User: The target is a GGDEF domain-containing protein from Oscillospiraceae: MKSWLHEKAQNAAPDDTAMVLRTDMGGLKAINDTFGHAEGDYGIRTVSNVVQSITSNDEICVRTGGDEFCLIGIGKYADDEPQRRTERFLKTLEAVGRSPDKPYEITASIGWASAPYSENVVSELLKTADERMYENKLMRKKNRI

The starting design is a 91-residue minibinder: QRPLTLDERAAARITNFLGPENKEATRIVKNTFLAVNKKAQEEGLTKDEAKDLHIAEVKKAGLKYSEDDYMDLFFTGWVANQQTEQDKALQ

Modelled complex:
Amino acid sequence: MKSWLHEKAQNAAPDDTAMVLRTDMGGLKAINDTFGHAEGDYGIRTVSNVVQSITSNDEICVRTGGDEFCLIGIGKYADDEPQRRTERFLKTLEAVGRSPDKPYEITASIGWASAPYSENVVSELLKTADERMYENKLMRKKNRI
Amino acid sequence: QRPLTLDERAAARITNFLGPENKEATRIVKNTFLAVNKKAQEEGLTKDEAKDLHIAEVKKAGLKYSEDDYMDLFFTGWVANQQTEQDKALQ
């Protein structure tokens, strides 16, 4: 991540946008406890594959924790690109997270942030996306009742 | 018992995406994905090149979706392929 950001800063255009998406897997402890760590690892790999599916060649996907991932991009993005990436992540995960050979569903919480590129903006966006991911996690828990 | 094949995995996941009532569309999208995926491996196509080819072939088959849905259908198959390859590596 640090070296990728350094290289991008050297080549950033004045009108570039920075975009960050952050995800964590839902219910990992429950899957581990019920089905074992091999099944939890399968879930983590599934979320990783879906994040990679929405990551372009000039963007970076980083594992930021055991079950946490982020996508970082610096470039020309339409105003709705982070929202469209989020929708694509959720739609693809819904499709792949249910499998006939698995007794559990793989879910995730997601948050995003974007702003015009400037020095240090990515660390600000990482914090904002994390807060929004956490808000999404709370909303998902309340809606399950 | 046995790991799902790519065909089986793609069929299940595209069914989840399109709904169980869309069996013919699912068959077309899945079979098109398998053909495009094989070509991509043989010719060294990038992920984006394979995506564009899949979308073009699905459109030629007469299936009409939003641009986002075309992309999501390809990546649903793409994730199935990644997981199938990961299963082979784990044996």

Where do they meet?

Expert: The site is mostly helical, spanning target residues Tyr42 to Asn57 and Arg84 to Asp101. It offers small hydrophobic side chains at Val50, Ala95 and Val96, and positive charges at Arg84, Arg88 and Lys91. The binder meets it mainly with helices 1 and 4. All structures and binding effects here are computed, not measured, and may be mistaken.

User: With the start as the reference, what do N16L and Q86H do together?

Expert: Binder Asn16 hydrogen-bonds to the backbone of target Ala95 and Arg98, and binder Gln86 to target Asn49. The pair is expected to reduce affinity sharply. No reliable binding arrangement emerges. Leucine's side chain cannot form hydrogen bonds, which may matter, but either change could be responsible.

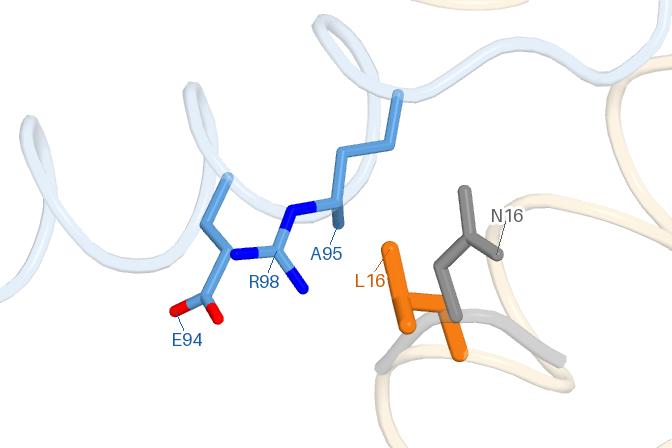
N16L near target Glu94, Ala95 and Arg98, with the old side chain gray, the new one orange and target residues blue. Here and below, any dashes link polar atoms that lie close in one sampled model; the text goes by what most predictions agree on, which may be fewer bonds.

User: What about K47T?

Expert: Lys47, in binder helix 3, hydrogen-bonds to the backbone of target Gln52 and Thr55. Threonine is expected to hurt badly. The binder's placement becomes uncertain, perhaps because threonine is too short to reach that backbone.

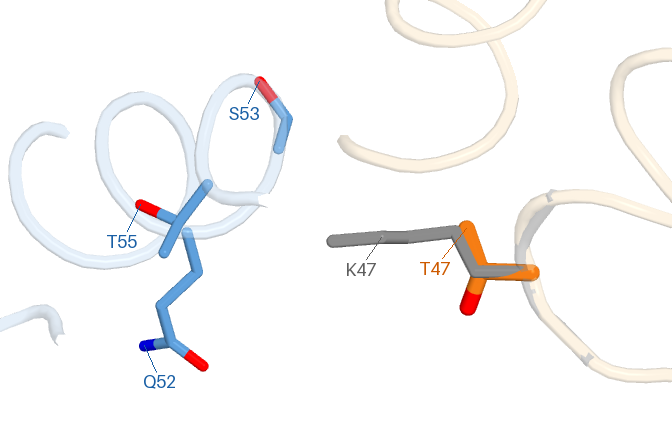
K47T overlaid on the earlier pose, beside target Gln52, Ser53 and Thr55.

User: And V79A?

Expert: Val79, in binder helix 4, nestles against target Asn49, Val50 and Val96. This change is expected to reduce affinity greatly. The complex is no longer well defined; removing two methyl groups probably leaves a gap in the hydrophobic contact.

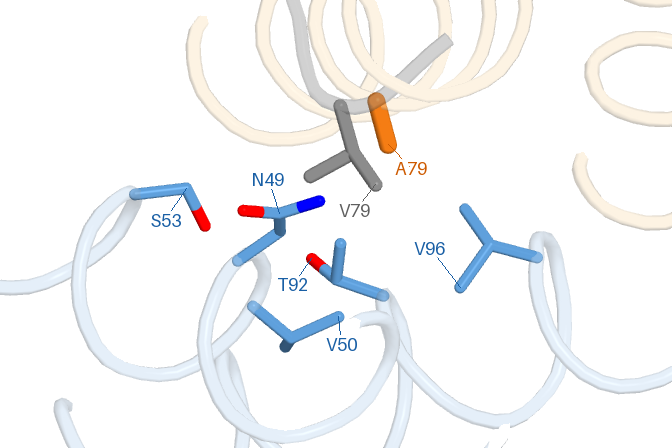
V79A among target Asn49, Val50, Ser53, Thr92 and Val96.

User: How does K47Y with M71Y fare?

Expert: Binder Lys47 bonds to the target backbone, while Met71 in helix 4 only grazes target Arg88. Together the changes are expected to hurt severely. There is no dependable pose to inspect. Losing lysine's long, flexible reach would fit the K47T result, although Tyr71 may contribute.

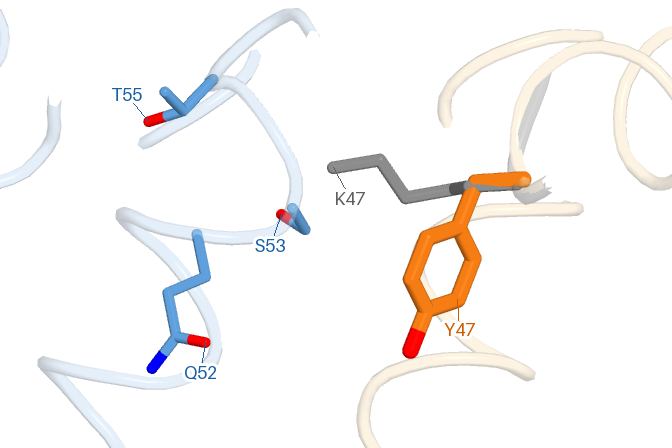
K47Y overlaid on the earlier pose, near target Gln52, Ser53 and Thr55.

User: What happens with F17P?

Expert: Phe17, in binder helix 1, rests against target Lys91 and Ala95. Proline is expected to reduce affinity substantially. It makes no lasting target contact, and binder Leu4, Arg13 and Asn16 also lose contacts, though binder Asp72 gains a salt bridge to target Lys91. Besides removing the ring, proline probably distorts the helix, since it lacks a backbone amide hydrogen.

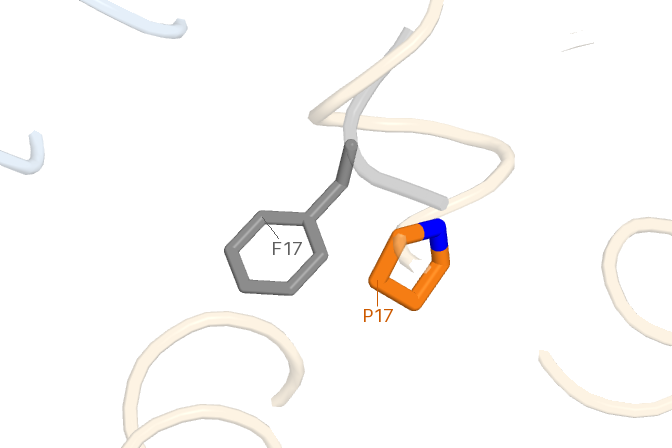
F17P with the old binder overlaid on the new pose, and no target residue close enough to draw.

User: What does D72Y do?

Expert: Asp72, in binder helix 4, brushes target Arg88, Lys91 and Thr92. This step is expected to hurt. Tyrosine lies against target Arg88 and Lys91, while binder Phe17 loses its contact with that lysine. The new ring may compete with Phe17 for the same surface.

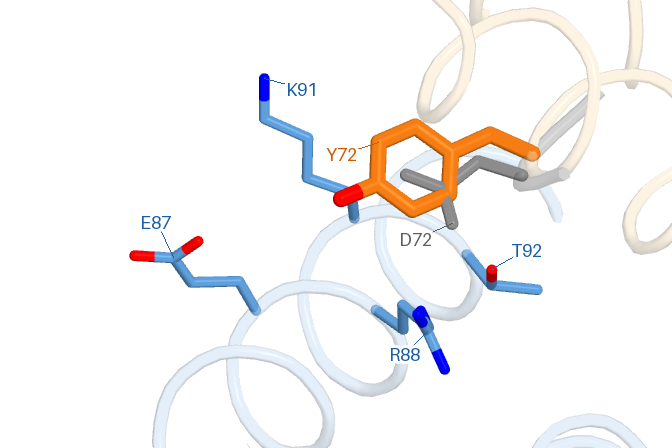
D72Y beside target Glu87, Arg88, Lys91 and Thr92.

User: And W78I?

Expert: Trp78, in binder helix 4, covers target Gln52 and Ser53. Isoleucine is expected to reduce affinity by a wide margin. It keeps no steady hold on the target, probably because it cannot span what the broad ring does. Elsewhere, binder Arg9 gains bonds and Arg13 switches partners, while binder Gln86 loses its bond to target Asn49.

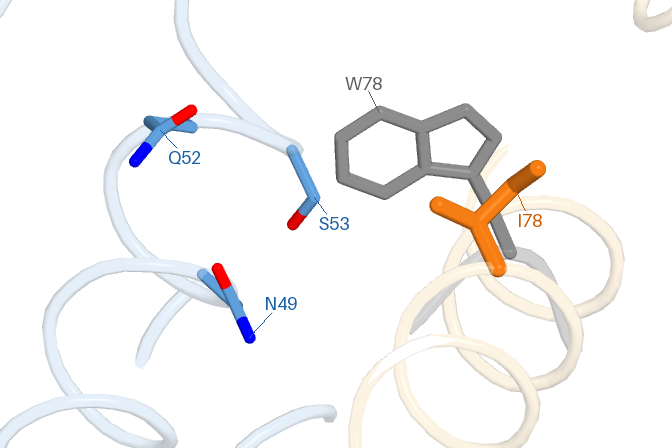
W78I near target Asn49, Gln52 and Ser53.

User: What about M71E?

Expert: Binder Met71 makes only glancing contact with target Arg88. Glutamate is expected to enhance affinity, and this design becomes the reference. Glu71 forms a salt bridge with that arginine, so matching the local positive charge is a likely reason. Binder Asp48, Asp68 and Gln83 also gain contacts with target Asn57, Arg88 and Tyr42, respectively.

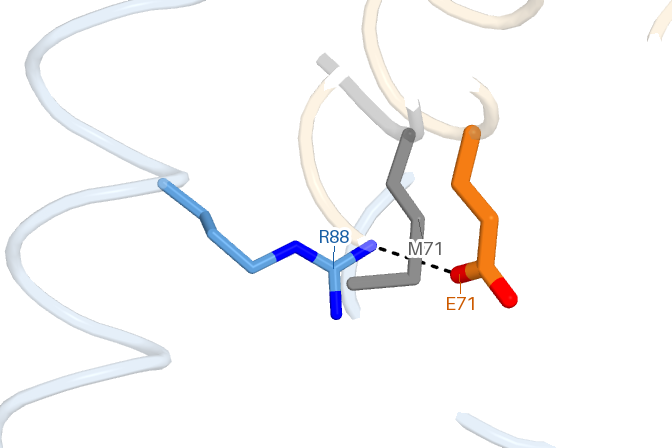
M71E beside target Arg88.

User: How does Q1Y compare with that reference?

Expert: Gln1, at the binder's tip, skims target Asp101. Affinity is expected to stay about the same, so the change is not kept. Tyrosine touches that aspartate just as lightly, and contacts elsewhere are both gained and lost. The position seems too peripheral to matter much.

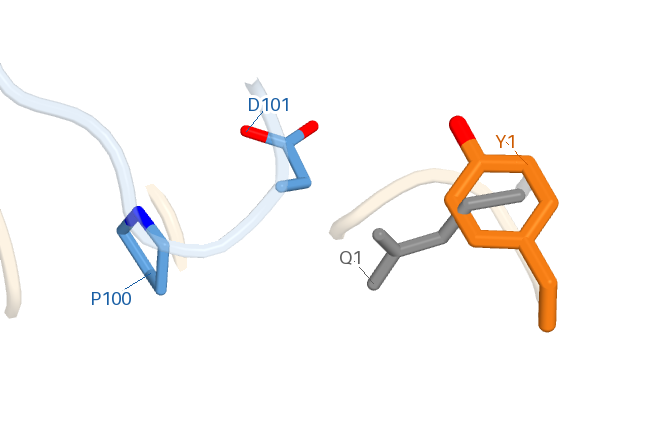
Q1Y near target Pro100 and Asp101.

User: What does N16R do?

Expert: Binder Asn16 bonds to the backbone of target Ala95 and Arg98 and leans on Ala95. Arginine is expected to hurt greatly. Yet it keeps those bonds and also lies against target Arg98, so the contacts do not explain the loss.

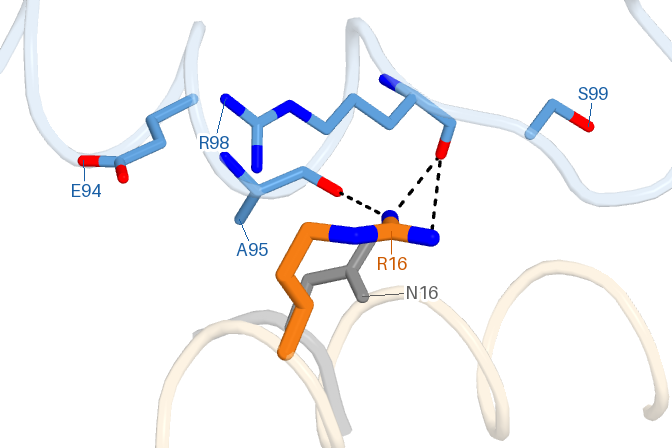
N16R beside target Glu94, Ala95, Arg98 and Ser99.

User: And A11D with E71Y?

Expert: Ala11, in binder helix 1, has no regular target partner, while binder Glu71 pairs with target Arg88. This step is expected to reduce affinity steeply. No convincing complex results. Losing the salt bridge is a plausible cause, but aspartate could also weaken helix 1.

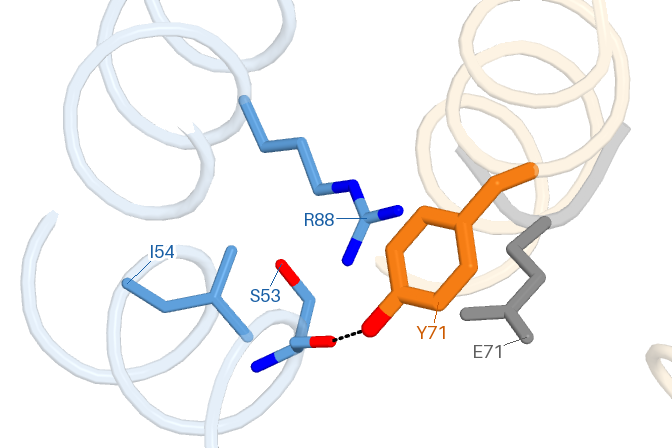
E71Y near target Ser53, Ile54 and Arg88.

User: What about N16W with D68Y?

Expert: Binder Asn16 holds the target backbone, and Asp68 in helix 4 forms a salt bridge with target Arg84 and touches Arg88. These changes are expected to hurt heavily. The pose is unresolved. Both put bulky rings in place of small polar groups, and either could disrupt the fit.

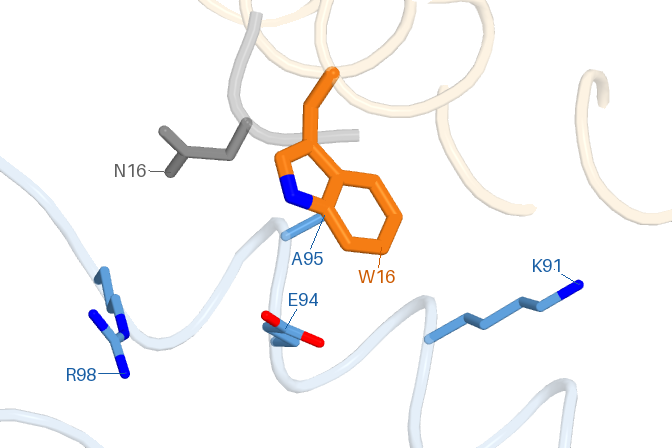
N16W beside target Lys91, Glu94, Ala95 and Arg98.

User: How do E71M and D72N fare together?

Expert: Binder Glu71 and Asp72 both form salt bridges with target Arg88 in the reference. The pair is expected to help, and is carried forward as the new reference. Met71 and Asn72 both rest on that arginine, and Asn72 hydrogen-bonds to target Thr92. Binder Lys47 also gains bonds to the backbone of target Ser53 and Thr55. Since Met71 merely restores the starting residue, the gain points to Asn72, possibly through its new hydrogen bond.

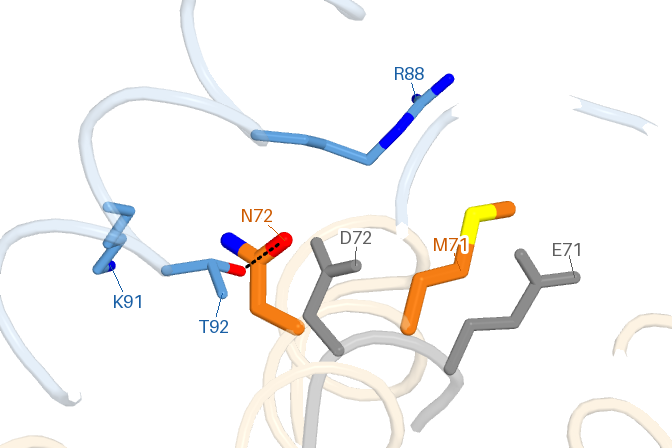
D72N and E71M beside target Arg88, Lys91 and Thr92.

User: What happens with D69P and Q86V?

Expert: In binder helix 4, Asp69 forms a salt bridge with target Lys91, and Gln86 bonds to target Asn49. Replacing both is expected to reduce affinity sharply. The binder cannot be placed reliably. Neither new side chain can make those polar bonds, and proline may disturb the helix, but the effects cannot be separated.

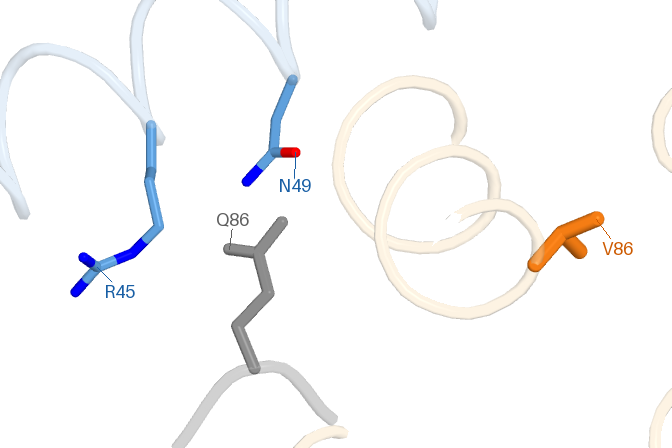
Q86V overlaid on the earlier pose, near target Arg45 and Asn49.

User: And M71L with T76L?

Expert: Binder Met71 sits against target Arg88, and Thr76, also in helix 4, against target Val96. This step is expected neither to help nor to hurt appreciably, so the reference stays. Leu71 keeps the arginine contact, and Leu76 meets target Thr92 and Ala95 instead. Leucine may simply supply comparable nonpolar contact.

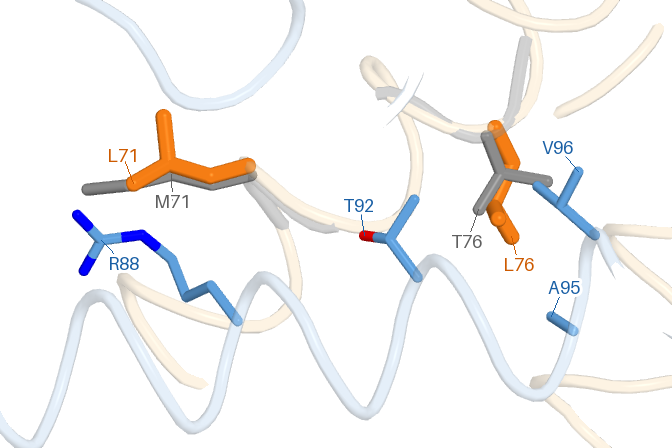
T76L and M71L among target Arg88, Thr92, Ala95 and Val96.

User: What about F17P with D69T?

Expert: Binder Phe17 lies on target Lys91 and Ala95, and binder Asp69 pairs with the same lysine. The combination is expected to hurt severely. It yields no trustworthy pose. The earlier F17P step suggests proline could be enough, leaving the effect of D69T unknown.

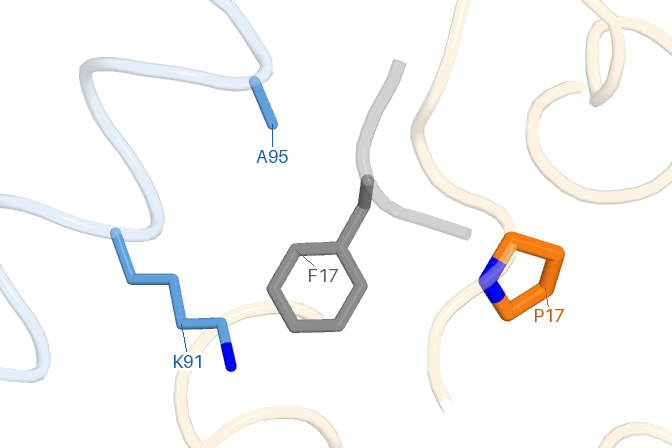
F17P overlaid on the earlier pose, beside target Lys91 and Ala95.

User: What do N72E and T76S do?

Expert: Binder Asn72 touches target Arg88 and bonds to Thr92, while binder Thr76 meets target Val96. Together these changes are expected to reduce affinity greatly. Both new residues only brush the target, and binder Arg13 and Phe17 lose contacts. Glutamate forms no salt bridge despite the positive charges nearby, and serine lacks threonine's methyl group; either change may loosen the fit.

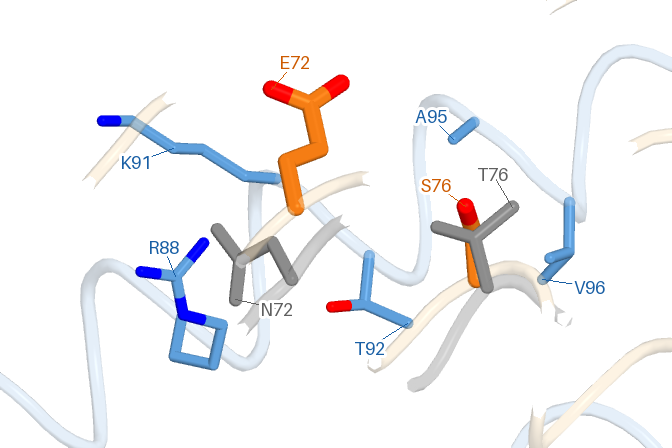
N72E and T76S near target Arg88, Lys91, Thr92, Ala95 and Val96.

User: And F17V with D48A?

Expert: Binder Phe17 contacts target Lys91 and Ala95, while Asp48 in binder helix 3 touches target Asn57 and bonds to its backbone. This pair is expected to hurt badly. How it would sit on the target is unclear. The smaller side chains give up a ring and a hydrogen-bonding group, and either loss could matter.

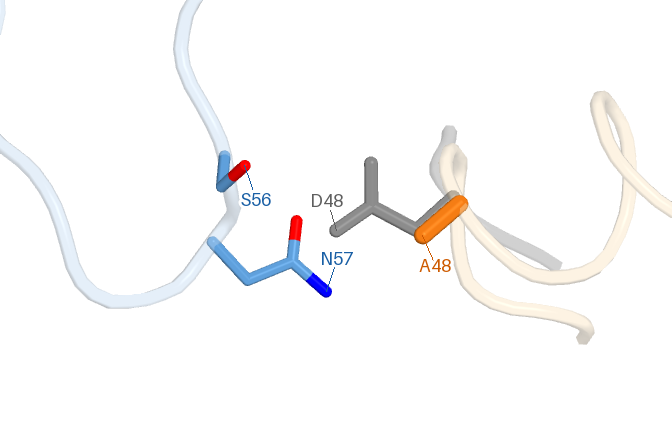
D48A overlaid on the earlier pose, beside target Ser56 and Asn57.

User: Which design comes out best overall?

Expert: The reference from the E71M and D72N step: QRPLTLDERAAARITNFLGPENKEATRIVKNTFLAVNKKAQEEGLTKDEAKDLHIAEVKKAGLKYSEDDYMNLFFTGWVANQQTEQDKALQ

Its only net change is D72N, which is expected to enhance affinity greatly over the start. Its interface is predicted with confidence.

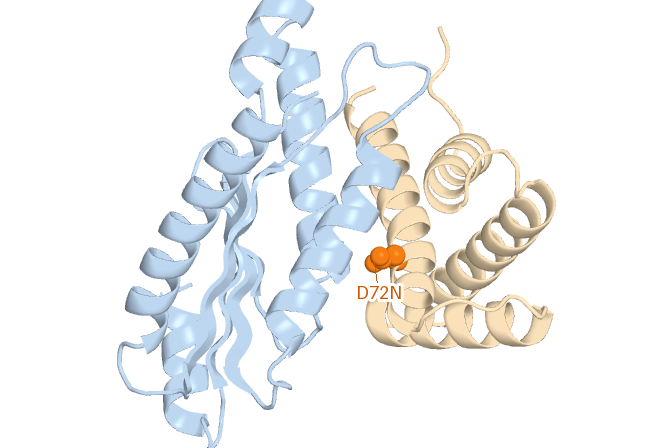
The final complex, with the target pale blue, the binder pale orange and the side chain changed by D72N as orange spheres.

User: What does this target want from a binder?

Expert: The predictions favor hydrophobic side chains large enough to reach the target's helices: binder Val79 against target Val50 and Val96, binder Trp78 over target Gln52 and Ser53, and binder Phe17 against target Lys91 and Ala95. They also favor well-placed hydrogen bonds, from the binder's compact Asn16 and long Lys47 to the target backbone, and from its neutral Asn72 to target Thr92.

Binder position 71 appears more tolerant, taking methionine, glutamate alongside Asp72, or leucine alongside Leu76. Binder Asp48, Asp68, Asp69 and Gln86 make polar contacts that seem worth keeping, though none is changed alone.

The predictions argue against proline in the contacting helices, shrinking the hydrophobic anchors, bulky replacements at binder positions 16 and 72, and assuming that an acidic residue always suits the target's positive patch.